The target is an LSM domain protein.

Target sequence: MTYDEVKRFLHKKIIVTDIDGNRIKGIFTNTVSEYDTSSGKEEIELDAGKVFYGIPLDEIKDIIEIK

Starting nanobody (VHH) sequence, numbered sequentially along the chain: QVQLQESGGGLVQAGGSLRLSCAASERTDSIATVGWFRQGPGKEREFAAAILLRLGTTYYADSVKGRFTISRDNDKNTVYLQMNSLKPDDTAVYYCAARTARGVDGLSDENEYDYWGQGTQVTVSS

All structures and binding effects here were computed rather than measured, and they may be mistaken.

## Round 1: L55I and Y59H

The nanobody received two mutations in its CDR2 loop, L55I and Y59H, and ranked worse than the starting design. Isoleucine moved a side-chain branch closer to the backbone, while histidine supplied a smaller, more polar ring. Neither design could be placed on the target with confidence, so no contacts explained the difference. The starting design remained the reference, the design to beat.

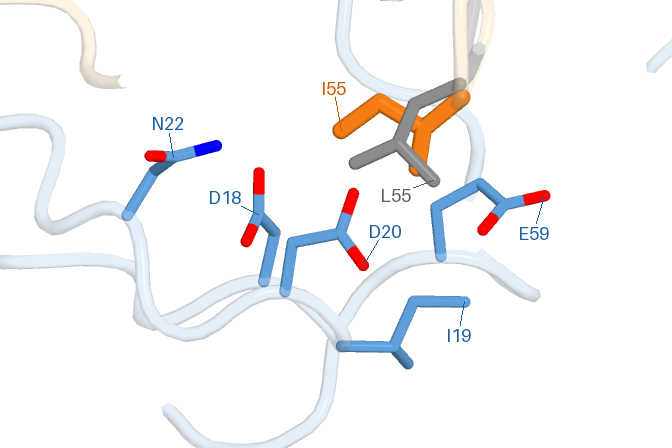
L55I near target D18, I19, D20, N22 and E59, with the old side chain gray, the new one orange and target residues blue. Only one of the repeated predictions is pictured each time, with dashes for its possible hydrogen bonds; some don't hold up in repeat predictions, and the text doesn't count them.

## Round 2: G56Y

With G56Y alone, also in CDR2, predicted binding was far stronger. The nanobody now had a well-defined pose, in which Y56 lay against target loop residues S38 and S39 and hydrogen-bonded to the S38 backbone. Its own backbone formed a hydrogen bond with target E59.

Glycine has no side chain to offer, whereas tyrosine combines a broad ring with a hydroxyl. That pairing probably suited a loop of small, polar serines with accessible backbone. This design became the reference.

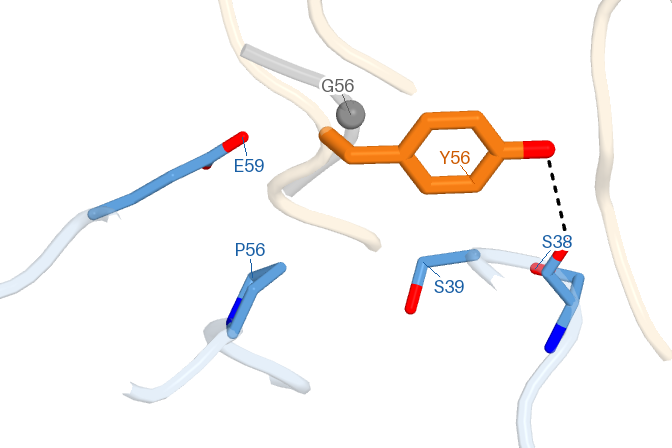
G56Y with target S38, S39, P56 and E59.

## Round 3: Y56E

Replacing the new tyrosine with glutamate, Y56E, made the design far less likely to bind, by the model. The ring that had rested on target S38 and S39 was gone, and the pose became uncertain again. Glutamate can accept hydrogen bonds, but it offers little flat surface, and its charge may have been unwelcome near target E59. Y56 was kept.

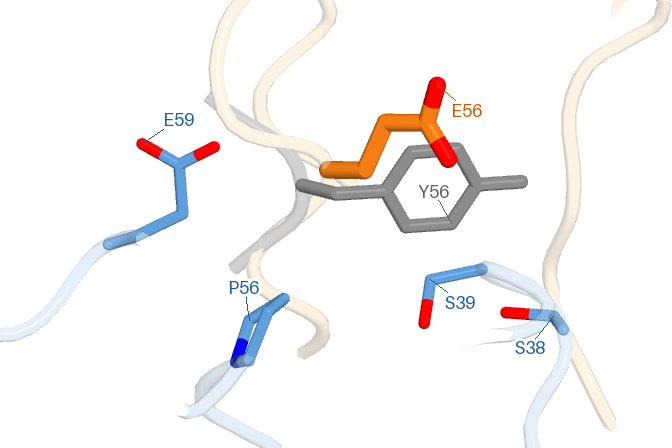
Y56E beside target S38, S39, P56 and E59.

## Round 4: D29S, Y56R and V104I

A variant combining D29S in CDR1, Y56R in CDR2 and V104I in CDR3 ranked far worse. In the reference, D29 had made no lasting contact and V104 had leaned on target N22 and I24; the variant had no reliable placement.

Losing Y56 was the likeliest cause, although the mutations were not separated. Both a negative and a positive replacement had now fared badly, which suggested that the target's serine loop favored the ring over either charge. The reference stood.

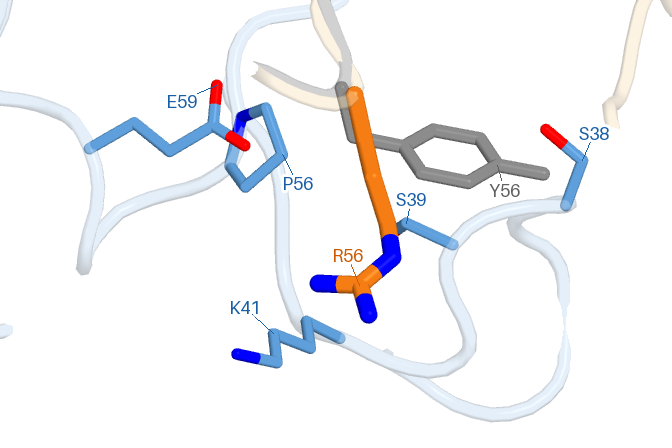
Y56R with target S38, S39, K41, P56 and E59.

## Round 5: T58H, Y59F and V104I

The design carrying T58H and Y59F in CDR2, together with V104I, was predicted to bind better. H58 retained the threonine's hydrogen bonds to the backbone of target strand residue G54, and it also packed against G54 and hydrogen-bonded to target E43. F59 rested on target Y53 as the tyrosine had, and I104 covered target N22 and I24 as the valine had. Nearby, binder T57 gained a backbone hydrogen bond to target E59.

Histidine plausibly helped, since a ring can lie close over a glycine and donate a hydrogen bond to a carboxylate, but its share was not isolated. All three mutations entered the reference.

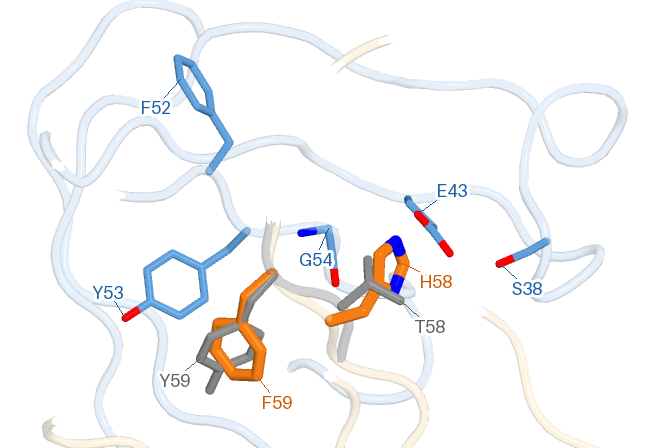
T58H and Y59F among target S38, E43, F52, Y53 and G54.

## Round 6: T57G, T100E and A101K

Predicted binding became far weaker with T57G in CDR2 plus T100E and A101K in CDR3. G57 kept the backbone hydrogen bond to target E59 but lacked the one from the threonine side chain. Its neighbors suffered too: Y56 lost its hold on target S38, and H58 lost a hydrogen bond to the target G54 backbone.

Binder positions 100 and 101 had no persistent contact before or after. The visible damage lay in CDR2, but any of the mutations could have contributed, and none was kept.

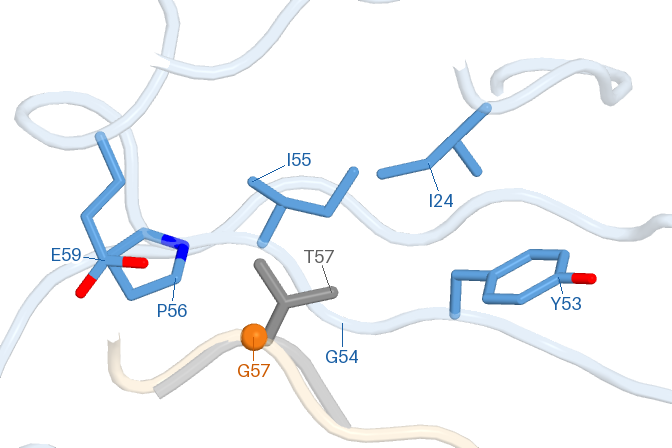
T57G with target I24, Y53, G54, I55, P56 and E59.

## Round 7: R54M, L55V and I104L

Together, R54M and L55V in CDR2 and I104L in CDR3 ranked worse. R54 had formed a salt bridge with target D20, which the uncharged methionine only grazed. L55 had spread over target D18, I19, D20 and E59, and the shorter valine no longer reached D20. L104 kept the isoleucine's partners.

Binder Y56 gained packing against target P56, but T57 lost its hydrogen bonds to target E59. A looser grip around target D20 and E59 was a reasonable explanation, and the reference was unchanged.

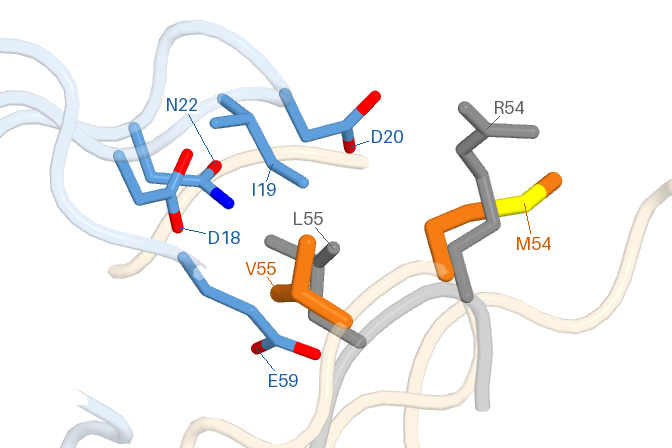
L55V and R54M near target D18, I19, D20, N22 and E59.

## Round 8: T57G

On its own, T57G left the nanobody far less likely to bind, by the model. T57 had hydrogen-bonded to target E59 through both side chain and backbone, and without it no dependable pose emerged. Glycine removes the hydroxyl and frees the backbone, either of which could have unsettled CDR2 in this sequence. The reference retained T57.

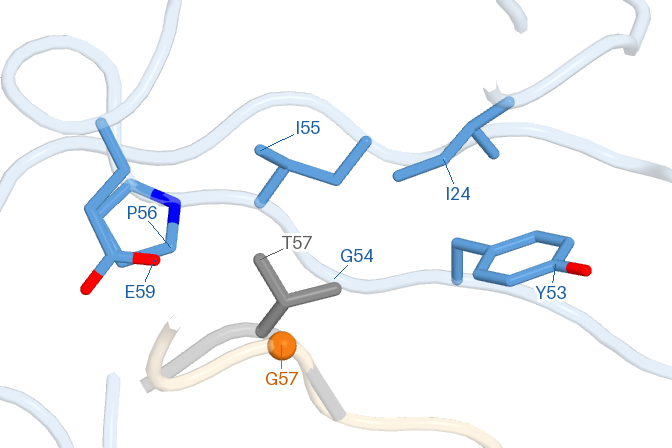
T57G laid onto the reference pose, with target I24, Y53, G54, I55, P56 and E59.

## Round 9: L52Q, L55I and F59Y

Three CDR2 mutations, L52Q, L55I and F59Y, gave weaker predicted binding. L52 had only brushed target N22, and glutamine added no more than a glancing contact with target D20. I55 held on to target I19, D20 and E59 but lost D18, while Y59 still lay against target Y53.

Every variant that replaced L55 with a residue branched near the backbone had ranked worse. Leucine's shape may therefore have fitted best, though other mutations were always present. The variant was dropped.

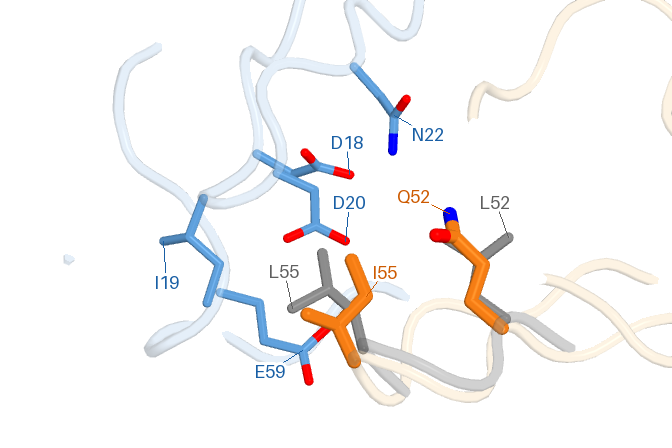
L55I and L52Q beside target D18, I19, D20, N22 and E59.

## Round 10: L52V, T57D and R102Y

L52V and T57D in CDR2, joined by R102Y in CDR3, ranked far worse. The model could not settle on a pose. Of the original residues, L52 had touched target N22 lightly and R102 had no stable partner, whereas T57 had bonded to target E59. Aspartate would put a negative charge beside that glutamate, so repulsion was a plausible, unproven cause. Nothing was carried forward.

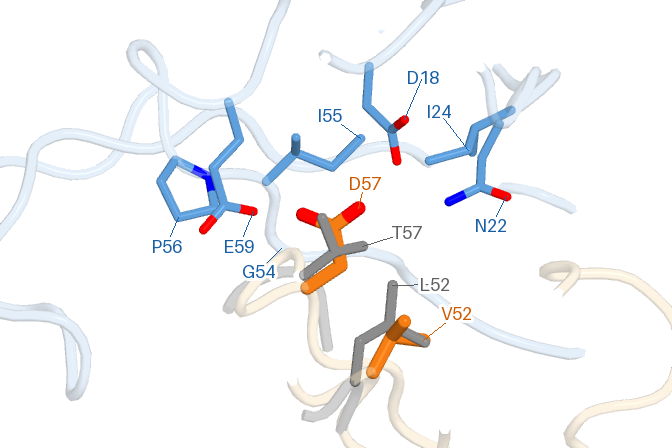
T57D and L52V laid onto the reference pose, with target D18, N22, I24, G54, I55, P56 and E59.

## Round 11: I31V and T57G

Pairing I31V in CDR1 with T57G produced a design predicted to bind far worse. I31 had not engaged the target steadily, while T57 had held target E59, and the variant's placement was uncertain. The result resembled T57G alone, so trimming binder residue 31 evidently offered no rescue. The reference stayed.

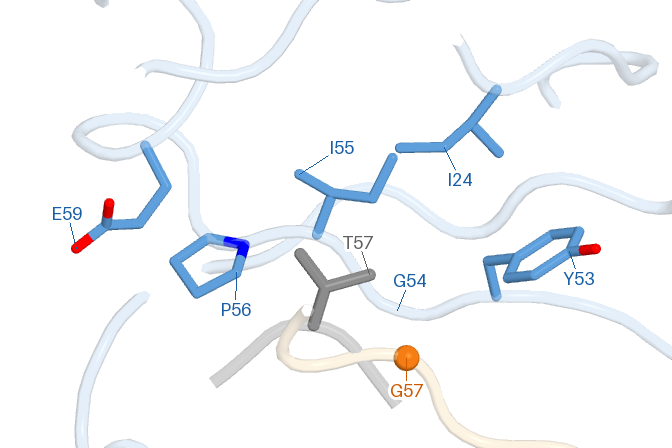
T57G near target I24, Y53, G54, I55, P56 and E59.

## Round 12: T28S and T57G

When T28S in CDR1 accompanied T57G, the design again ranked far worse. T28 had no regular contact to lose, and once more there was no trustworthy pose. The change at binder position 57, beside target E59, seemed sufficient to account for this, and both mutations were discarded.

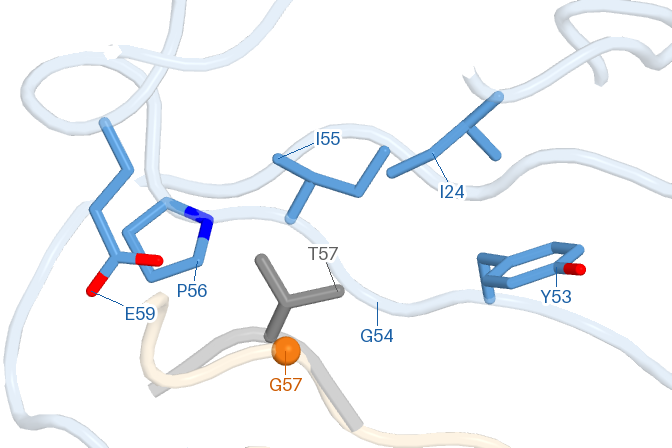
T57G overlaid on the reference pose, among target I24, Y53, G54, I55, P56 and E59.

## Round 13: T57G and R102K

Combining T57G with R102K in CDR3 made the nanobody more likely to bind, by the model. G57 gave up the hydrogen bonds to target E59 and only skimmed target Y53, G54 and E59. Binder Y56 gained packing against target P56, while H58 lost a hydrogen bond to the target G54 backbone.

This design differed from that of round 8 only by R102K, so lysine made the difference when G57 was present. Yet neither R102 nor K102 contacted the target steadily, and the contacts did not explain the reversal. Both mutations passed into the new reference.

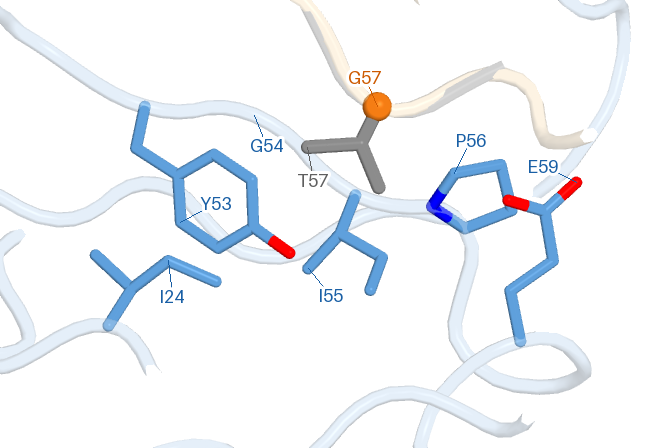
T57G alongside target I24, Y53, G54, I55, P56 and E59.

## Round 14: I104T

The single CDR3 mutation I104T made predicted binding far weaker. Isoleucine had packed against target strand residues N22 and I24, and with threonine the pose was no longer well defined. Valine and leucine had both maintained that packing in earlier designs. Since threonine is close to valine in shape, its polar hydroxyl was the more likely problem beside the hydrophobic target I24. I104 stayed.

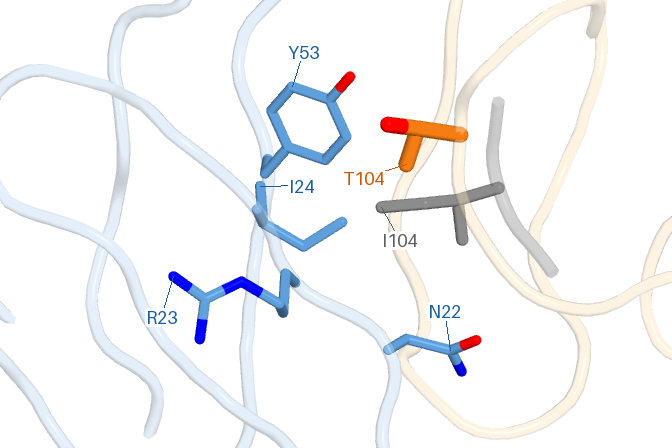
I104T with target N22, R23, I24 and Y53.

## Round 15: T100E

T100E, alone in CDR3, ranked far worse. T100 had made no sustained contact, yet the variant could not be positioned reliably, so no lost interaction accounted for the result. The added charge might have altered the loop or been disfavored by the acidic target, but both ideas were conjecture. The reference kept T100.

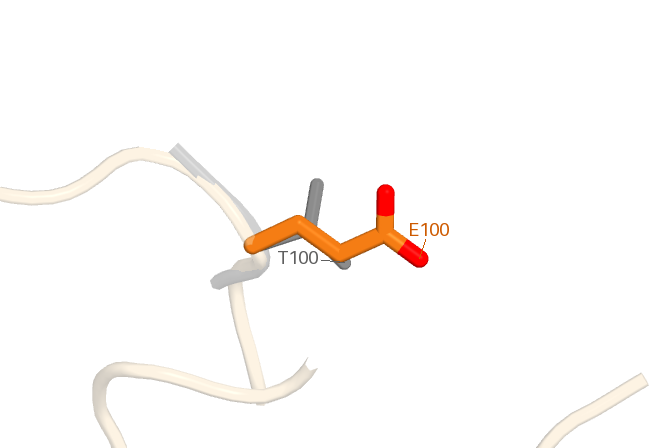
T100E laid onto the reference pose, with no target residue close enough to draw.

## Round 16: T28S, I31V and T100E

With the CDR1 mutations T28S and I31V alongside T100E, the nanobody was predicted to bind far worse. None of these positions touched the target consistently before or after, leaving the contacts uninformative. The CDR1 changes each removed just one carbon, and the previous round pointed to glutamate as the probable cause. The variant was set aside.

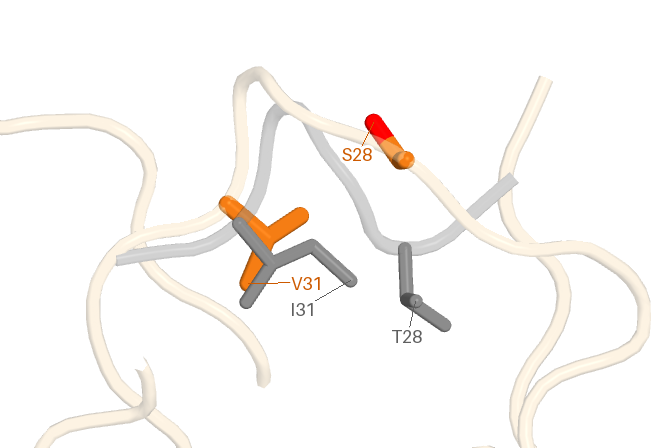
T28S and I31V, with no target residue near enough to show.

## Round 17: T100E and S108T

Two CDR3 mutations, T100E and S108T, made binding far less likely, by the model. Binder residue 108 grazed target V51 as either serine or threonine, and E100 found no steady partner. The contacts again gave no explanation, but every design containing E100 had now ranked far worse. The reference held.

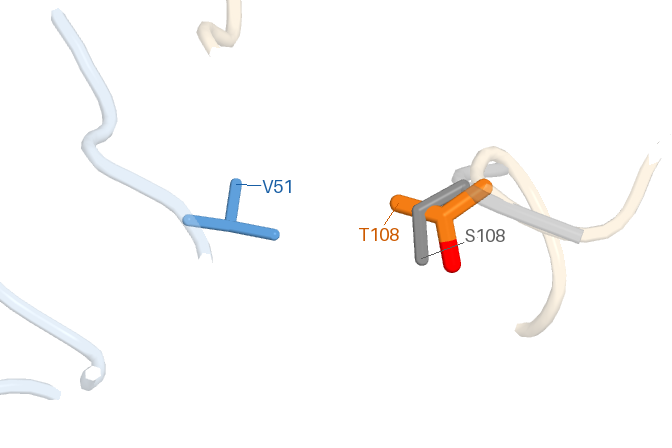
S108T beside target V51.

## Round 18: T28S, I31V and S108T

The combination of T28S, I31V and S108T ranked about the same as the reference. The CDR1 positions still lacked lasting contacts, and T108 met target V51 as lightly as serine had. These conservative changes were tolerated together, which strengthened the case against T100E in the two preceding rounds. They brought no clear gain and were not adopted.

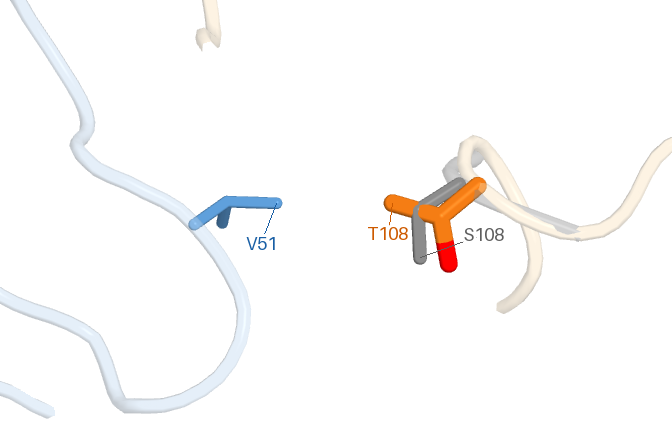
S108T with target V51.

## What the target wants

The best design was the reference from round 13, which carried G56Y, T57G, T58H, Y59F, R102K and V104I and ranked far better than the start.

Final sequence: QVQLQESGGGLVQAGGSLRLSCAASERTDSIATVGWFRQGPGKEREFAAAILLRLYGHFYADSVKGRFTISRDNDKNTVYLQMNSLKPDDTAVYYCAARTAKGIDGLSDENEYDYWGQGTQVTVSS

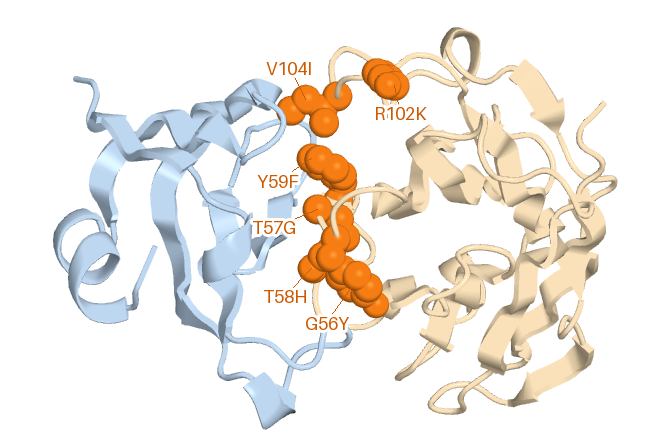
The whole final complex, with the target pale blue, the binder pale orange and side chains that differ from the start as orange spheres.

The predictions favored an interface carried by CDR2. The clearest preference was for tyrosine at binder position 56, packing against target S38, S39 and P56 and hydrogen-bonding to S38. Evidence from combined mutations also supported a positive R54 opposite target D20, leucine at 55 across target D18 to D20 and E59, histidine at 58 against target E43 and G54, and an aromatic ring at 59 against target V51 and Y53. In CDR3, position 104 called for a hydrophobic side chain over target N22 and I24.

The framework added contacts that were never tested by mutation. Binder F47 packed against target V51, and binder D62 and K65 against target F52, with K65 also forming a salt bridge to target E45. The backbones of binder Y60 and I70 hydrogen-bonded to target F52 and S38, respectively.

The predictions argued against a charged residue at binder position 56, threonine at 104, glutamate at 100 and, less certainly, aspartate at 57. Glycine at 57 was favored only together with K102; with R102 in place, the model preferred threonine and its hydrogen bonds to target E59.